We begin on the surface the binder covers: a patch of the target made from the loop P91 to I96, the stretch D97 to F100, the exposed strand D102 to V105, and the loop K106 to D109, with helix residues such as T112 and R119 at its edge. It offers prolines and other nonpolar side chains, open backbone, and charges of both signs. The target is a HoxA-like transcriptional regulator from Halobacteria, and the sequence shown may be only one domain of it.

The target sequence is: MENSHEGNAGPTVLVVDDEQELADLYADYIEDRYTVLTAYSGPAALEKLSTDVDVVLLDRRMPELSGDEVLERIRASDADCRVVFVTAVDPGPDTIDLPFDDYLVKPVDRSTVVDAIERMLHRNTYDERLMEVVNLASRMATLESKMDIEELEDSDEYVALRKRLADLRSETGLDGLEDDIYSELTAEKMRVLLD

The binder is a nanobody, a single antibody domain that usually recognises its target through three loops, CDR1 to CDR3. Both chains are numbered sequentially, so these are not standard antibody numbers.

The starting binder sequence is: QVQLQESGGGLVQTGGSLRLSCKASGRTSSITRTAWSRQAPGKQREFVASINVDSGRAYYSGSVKGRFTVSRDNAKETVYLQMNDLKPEDSAVYYCAALVRSPVGSGYQFEKYWGRGTQVTVSS

A model of the two together, with the target as the first chain:
């Protein structure tokens, strides 16, 4: 249906289910937190897909165009969104290679839907940034093992790595005082990753 | 959390054999399925084989059926991929994956975990 998106910067969620009452229920669960679009078919979902959509809640079993087919088209497009299957269908033997980000088996309640969306909105920030920190630190250590301080200061690669690492640590709150619990969890994950 | 470590990759001649291992650690009791996928340069990652943890039933893509065998050693938390009659088109980075089931409300959630991959190169 018609999108009433007038928010300034809120996340946008597209809810896709051919059972209209379920799609509308999920939209009702979350409309107080997000900009919500609904689609009742695969083709309608693809028409409403844009670079503005952050999360898609996607049923797998739909007539005409299945959720699996919709997902593949999303991944072939320029859309950069997270896709959560919300479906009565259990994962099959080859489902792991479908490029979904999360998989929920119905029935789902309000808290389950909200929690899944929140995990999607923050997922890249946490795990991807931890892995990037480890990668950057490893590359810097390699250069440090091969170069003296003067060579490092003249190395465009080393300077860029140092700046990127500093930016990334600031962004993740690894040094942040306002998030002591998150800082402890981040440090624990760093110790695990480096070991 | 689940971590996966592949091993056993390498260089092999066409027609040869290779055995990959995937060792799981962490909260492994929630794993319902372990799978192998592969990615060749310039191509999308593709499904190779999977095994259901409880039943032991295996499933294969058409391109490897009859040549590859997936199996599991529950005591060692390890899944194997035996690759026979290897062809140059089998050259790829092979990834182990695990599907983990968690209860959420009246339903459940499945999460995917991937290993780092191991390179298999089949020379002509």
């Amino acid at each position: 249906m018609e999108n009433s998106h007038e928010g300034n910067a809120g996340p946008t969620v597209l809810v896709v289910d051919d059972e209209q009452e379920l799609a509308d229920l999920y939209a009702d669960y979350i409309e107080d937190r997000y900009t919500v679009l609904t689609a009742y078919s695969g083709p309608a979902a693809l028409e409403k897909l844009s670079t503005d959509v952050d999360v898609v809640l996607l049923d797998r079993r739909m007539p005409e165009l299945s959720g699996d087919e919709v997902l593949e088209r999303i991944r072939a497009s320029d859309a950069d969104c997270r896709v959560v299957f919300v479906t009565a269908v259990d994962p099959g033997p080859d489902t792991i290679d479908l490029p979904f980000d999360d998989y929920l088996v119905k029935p789902v309640d309000r808290s389950t839907v909200v929690d899944a969306i929140e995990r999607m909105l923050h997922r890249n920030t946490y795990d991807e940034r931890l892995m990037e920190v480890v990668n950057l630190a490893s590359r810097m250590a390699t250069l440090e093992s091969k170069m003296d301080i003067e060579e490092l200061e003249d190395s465009d690669e080393y300077v860029a790595l140092r700046k990127r690492l500093a930016d990334l640590r600031s962004e993740t709150g690894l040094d942040g005082l306002e998030d002591d619990i998150y800082s402890e969890l981040t440090a624990e994950k760093m110790r695990v990753l480096l070991d | 959390q689940v971590q996966l470590q592949e091993s056993g990759g390498g260089l092999v001649q066409t027609g040869g054999s290779l055995r990959l291992s995937c060792k799981a650690s962490g909260r492994t009791s929630s794993i319902t399925r372990t799978a192998w996928s592969r990615q060749a340069p310039g191509k999308q990652r593709e499904f190779v084989a999977s095994i259901n943890v409880d039943s032991g039933r295996a499933y294969y893509s058409g391109s490897v059926k009859g040549r590859f065998t997936v199996s599991r050693d529950n005591a060692k938390e390890t899944v194997y991929l035996q690759m026979n009659d290897l062809k140059p088109e089998d050259s790829a980075v092979y990834y182990c994956a695990a599907l983990v089931r968690s209860p959420v409300g009246s339903g459940y959630q499945f999460e995917k975990y991937w290993g780092r991959g191991t390179q298999v190169t089949v020379s002509s």

Everything here is computed, not measured: a structure prediction model supplies the complexes, and each change is judged by comparing how the model rates the interfaces. Whether any of these designs really binds is unknown.

In the starting model, CDR3 does much of the work. The binder's F110 and Y108 pair backbone to backbone with the target's Y103 and V105, while K112 reaches the backbone of I96, L98 and F100. Nearby, Y59 and R33 rest against P93.

The opening round combines V104S + K112F, both in CDR3. The pair is expected to reduce affinity by a large margin, so the start remains the running best. Before the change, V104 touches the target's T112, and K112 hydrogen-bonds to backbone in the I96 to F100 stretch while also lying against I96 and F100. Afterwards the model cannot place the binder with confidence. A likely contributor is phenylalanine's inability to replace lysine's hydrogen bonds, though V104S changes at the same time.

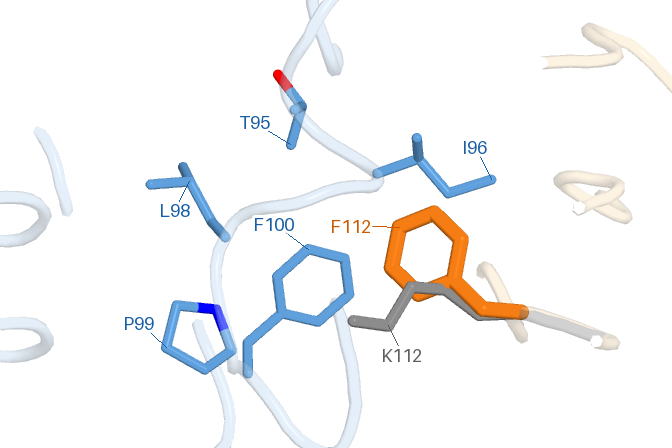
The K112F change, with the old side chain in gray, the new one in orange and the target's I96, L98 and F100 among the residues in blue. Only one of the repeated predictions is pictured each time, with dashes for its possible hydrogen bonds; some don't hold up in repeat predictions, and the text doesn't count them.

Now a single change, S106L, near the tip of CDR3. It ranks higher than the start and becomes the running best. The serine lies against the target's P107; the leucine, oddly, makes only marginal contact there. Elsewhere, the binder's F47 picks up a contact with P93. Leucine's larger nonpolar side chain may suit this proline-bearing loop, but the contacts alone don't account for the gain.

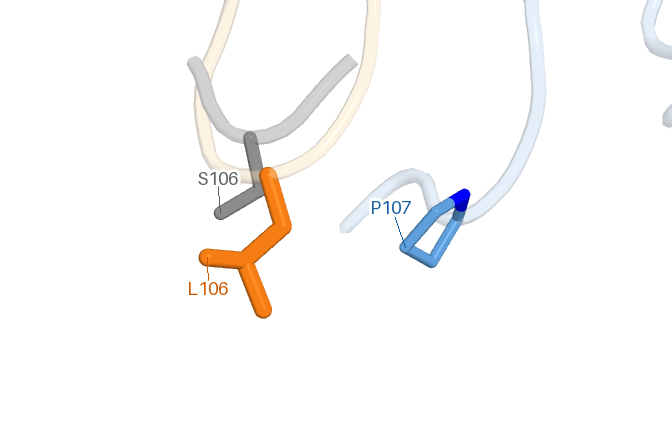
The S106L change beside the target's P107.

The next round joins three CDR3 changes, V104T + G107S + Q109R. Together they outperform the running best in silico, and all three are carried forward. T104 keeps the old contact with T112. S107 gains a hydrogen bond to the backbone of V105, where glycine had no side chain to offer. R109 replaces glutamine's hydrogen bond to D102 with a salt bridge and still lies along L104, although it also sits near the like-charged R119. L106 now reaches V108 and D109. The opposite charges of R109 and D102 plausibly help, but the round cannot divide the credit.

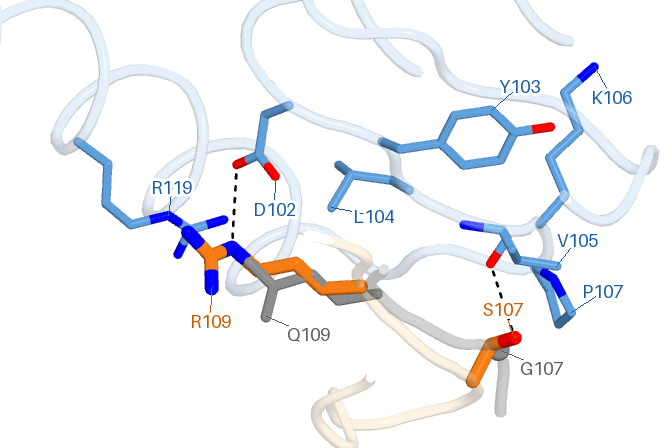
The Q109R and G107S changes, near the target's D102, L104, V105 and R119.

Two of those neighbours on the strand side change next: R109V + K112T. The prediction drops far below the running best, which stays as it is. R109 had its salt bridge to D102, and K112 its hydrogen bonds to the backbone of I96 and L98. With valine and threonine in their places, no dependable arrangement emerges. Valine carries no charge to pair with D102, and threonine is much shorter than lysine; either loss could matter, and the round doesn't say which does.

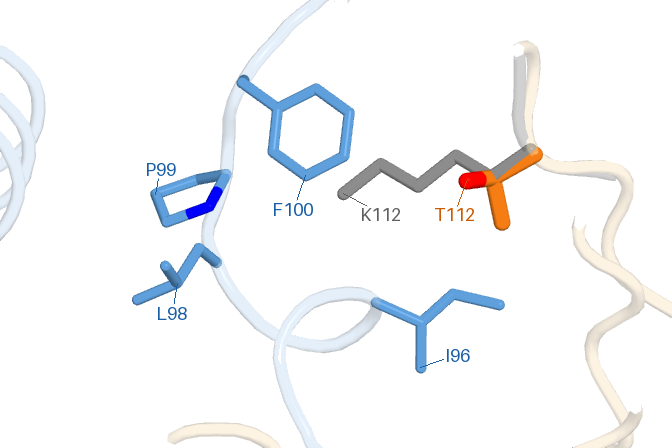
The K112T change, near the target's I96, L98 and F100.

At the CDR3 tip, the round is T104I + L106W + S107P. Its modelled affinity is much poorer, and the changes are dropped. The running best has T104 against T112, L106 against P107, V108 and D109, and S107 hydrogen-bonded to the backbone of V105. None of this survives in a trustworthy model. Proline lacks serine's hydroxyl, so that hydrogen bond cannot be kept, which may be part of the reason.

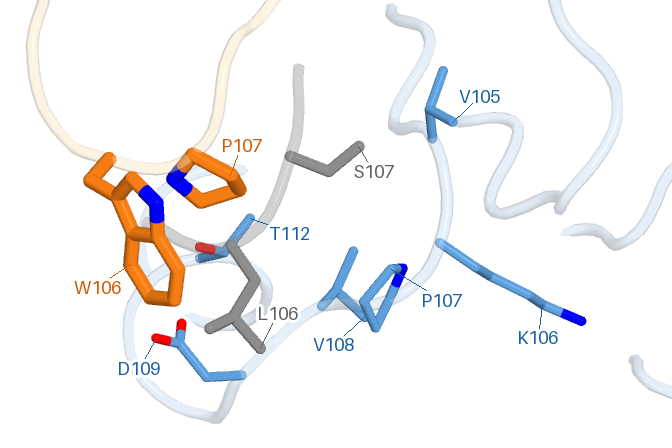
The L106W and S107P changes, near the target's V105, P107, V108 and D109.

Still in CDR3, we try G105L + L106P + R109Y. This trio ranks far lower, leaving the running best untouched. G105 only grazes D109 and T112, L106 covers the P107 to D109 loop, and R109 pairs with D102. The variant's binding position cannot be predicted with confidence. Tyrosine brings no positive charge to D102, a plausible cost, but three simultaneous changes hide their separate effects.

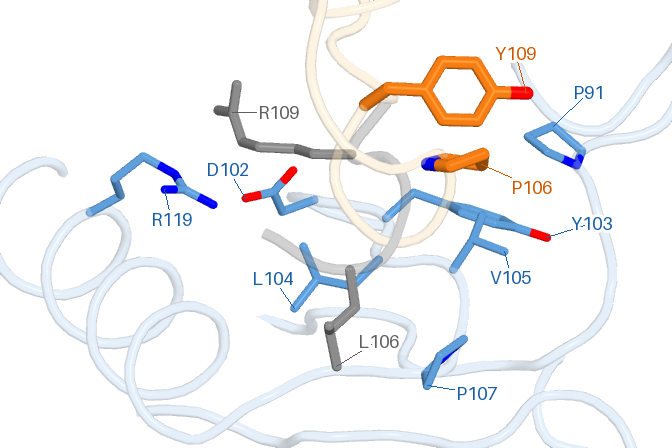
The R109Y and L106P changes, near the target's D102, L104, P107 and R119.

A gentler pair follows, S102T + G105A, each adding a little bulk to CDR3. It is expected to enhance affinity, and both changes join the running best. Yet the contacts scarcely move: position 102 has no steady target contact before or after, and position 105 only skims D109 and T112 either way. The contacts therefore don't explain this result.

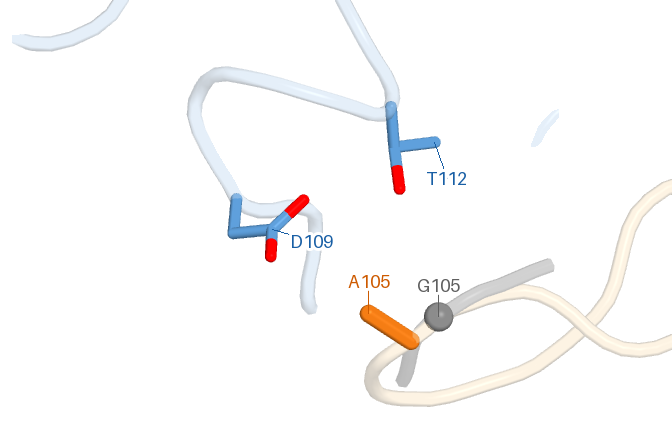
The G105A change, near the target's D109 and T112.

The next round reaches from CDR2 into CDR3 with Y59I + L106Y + Y108M. It underperforms in silico by a wide margin, and the running best holds. Y59 lies against P93, L106 against P107 and D109, and Y108 hydrogen-bonds to D90 as well as pairing its backbone with V105. The variant gives no reliable placement for any of them. Methionine cannot supply tyrosine's side-chain hydrogen bond, and isoleucine removes an aromatic ring next to a proline; either may contribute.

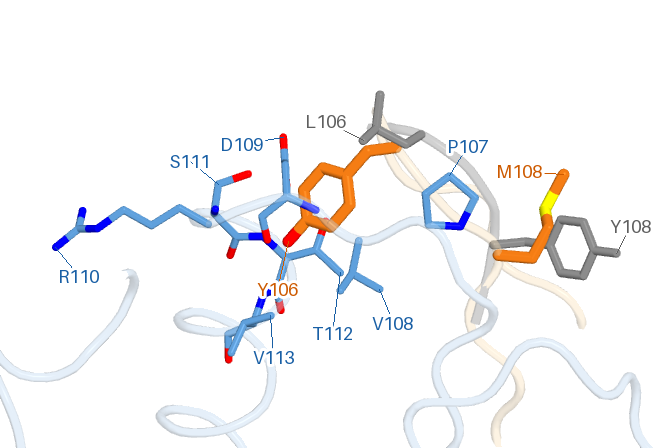
The L106Y and Y108M changes, near the target's P107, V108, D109 and T112.

In CDR2, a single change stands alone: S50W. It ranks higher, so W50 is carried forward. The serine makes one hydrogen bond to the backbone of P93. The tryptophan gives that up and spreads over P91, G92, P93 and I96. The binder shifts on the surface: A35 gains contact with I96, while R33 leaves P93 and F47 leaves D94. A broad aromatic side chain suits a patch rich in proline, so the wider contact probably outweighs those losses.

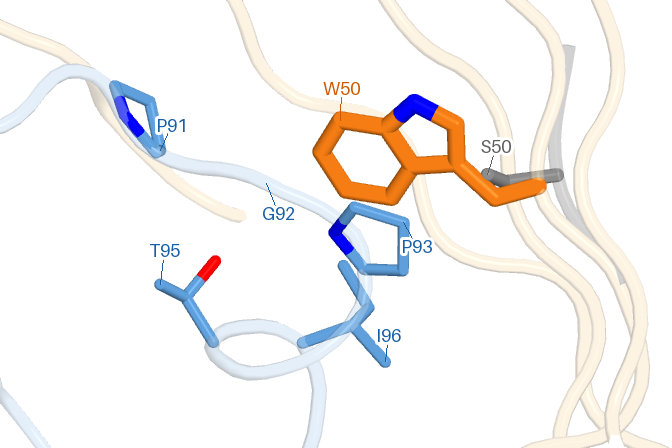
The S50W change, near the target's P91, G92, P93 and I96.

Then come R27Y in CDR1 and Y108W in CDR3. The pair performs on a par with the running best in silico and is not adopted. R27 sits near two like-charged target residues, R129 and R164. Y27 instead hydrogen-bonds to R129 and touches E171. W108 keeps the backbone pairing with V105 and adds contacts to R139 and L161, while the binder's S29 gains contacts with D167 and E171. More contacts bring no predicted gain here, and the model offers no clear reason.

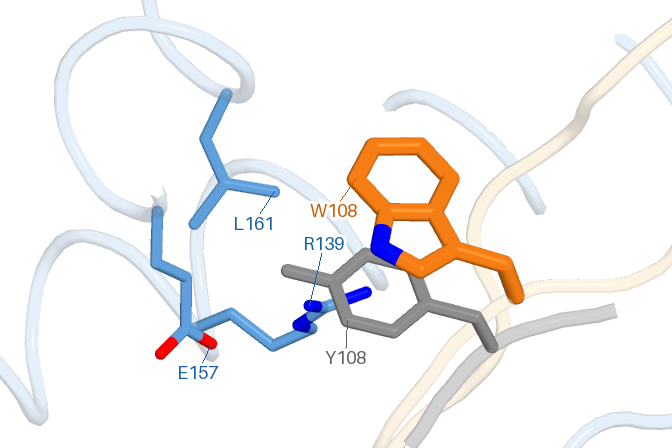
The Y108W change, near the target's R139 and L161.

CDR1 also hosts S30A, tested alone. Predicted affinity is essentially unchanged, so S30 stays. The serine only brushes R164, and the alanine has no steady contact. With so little there to lose, a flat result makes sense.

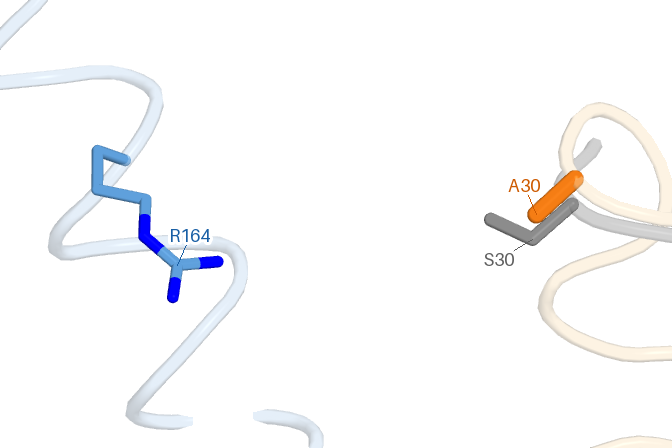
The S30A change, near the target's R164.

Next we pair Y59N in CDR2 with F110L in CDR3. This combination ranks lower, and the running best is kept. N59 still touches P93. L110 keeps its backbone pairing with Y103 and its contact with P91, but loses V105, even as Y108 gains a contact there. Both changes remove an aromatic ring from a largely nonpolar area, a reasonable explanation that cannot be assigned to one position.

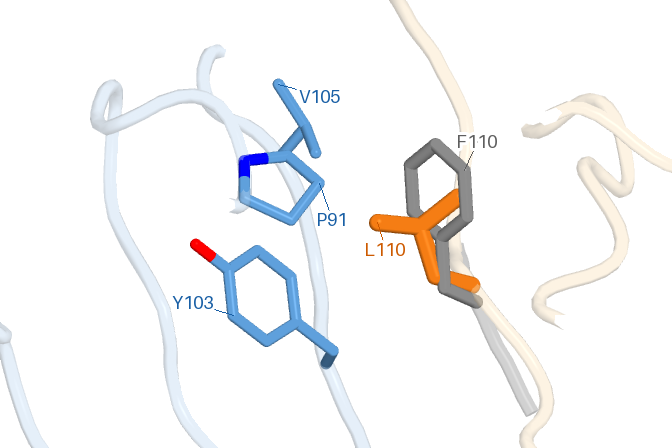
The F110L change, near the target's P91, Y103 and V105.

Two outlying positions change together in D54G + R101S, in CDR2 and CDR3. The outcome is level with the running best, which remains in place. Neither position has steady target contact before or after. Y108 does gain a hydrogen bond to D90 and a contact with V105, but without a predicted benefit.

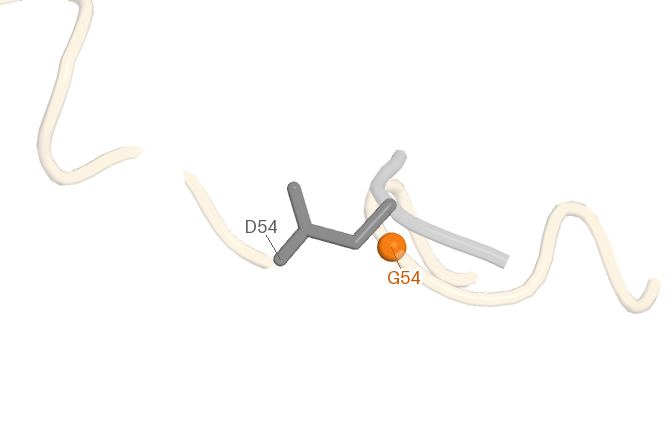
The D54G change, with no target residue close enough to be drawn.

The following round returns to familiar positions with W50S + T104V + L106S. It is expected to reduce affinity sharply, and the running best survives. S50 recovers its hydrogen bond to the backbone of P93 but loses the tryptophan's broad cover. V104 still touches T112, and S106 swaps contacts with P107 and D109 for a hydrogen bond to P107's backbone. The binder shifts again, with R33 back on P93 and L99 off I96. Losing two large nonpolar side chains is the likeliest reason.

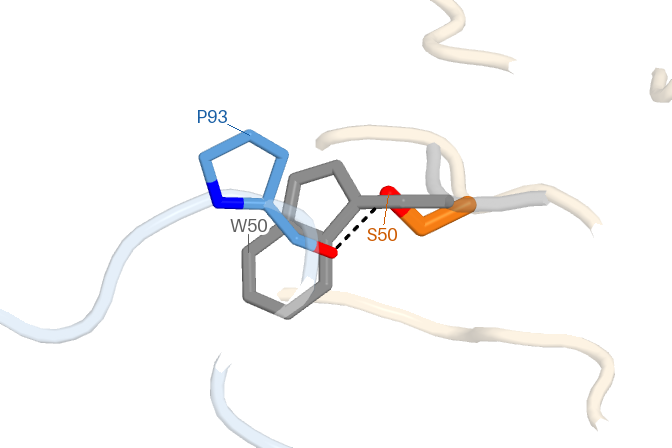
The W50S change, near the target's P93.

The round R27D + L99I + R101N spans CDR1 and CDR3. It ranks far below the running best, so none of the three is adopted. The binder settles in a different position altogether. D27 now lies near the like-charged E184, and I99 loses P91 and only grazes I96. N101 does gain hydrogen bonds to D101 and to the backbone of F100 on the target. Those bonds evidently don't compensate in the prediction, and the like charge at E184 may add to the cost.

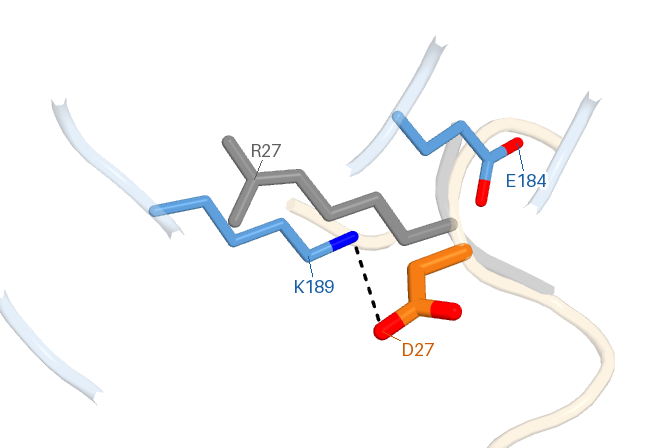
The R27D change, near the target's E184 and K189.

The overall best is therefore the design that took on S50W, carrying S102T, V104T, G105A, S106L, G107S and Q109R as well. It is predicted to bind far better than the start, with a confidently modelled interface.

The best design's sequence is: QVQLQESGGGLVQTGGSLRLSCKASGRTSSITRTAWSRQAPGKQREFVAWINVDSGRAYYSGSVKGRFTVSRDNAKETVYLQMNDLKPEDSAVYYCAALVRTPTALSYRFEKYWGRGTQVTVSS

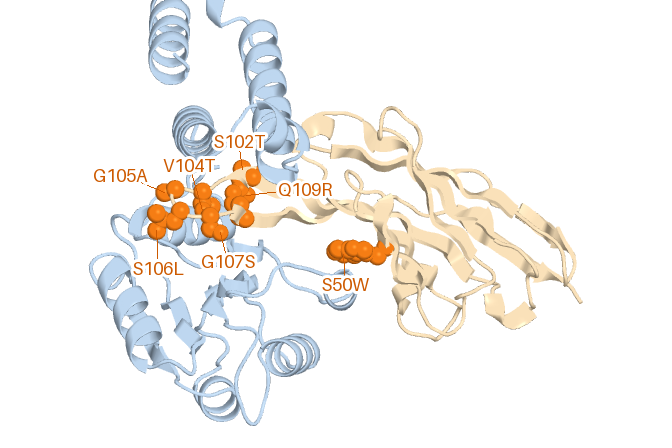
The whole complex, with the target in pale blue, the binder in pale orange and the side chains that differ from the start as orange spheres.

So what does this target want from a binder? The predictions favor a broad aromatic side chain at position 50, over P91, G92, P93 and I96; this is the clearest lesson, because S50W was tested alone. They also favor leucine over serine at 106, likewise tested alone, while tryptophan, tyrosine and proline there appear only in losing combinations.

The other lessons are less certain, because the changes came in groups. Lysine at 112 looks worth keeping for its hydrogen bonds to the backbone of I96 and L98, since both replacements belong to rounds that fall far behind. Arginine at 109 arrives in a winning group and suits D102 by charge, although the final model no longer lists that salt bridge and R119 remains close. Aromatic residues at 59 and 110 seem the safer choice beside P93 and along P91, Y103 and V105. Position 108 seems to accept tyrosine or tryptophan, both of which keep the backbone pairing with V105; methionine appears only in a losing group.

Serine at 107 offers a useful hydrogen bond to V105, and proline there is best avoided. At 104, threonine sits in the best design, but no round isolates it. Positions 30, 54 and 101 offer little leverage through the changes that left the prediction level. Above all, the predictions favor keeping the nonpolar cover over the prolines and the polar links to the backbone together, and they caution against counting new contacts as gains in themselves.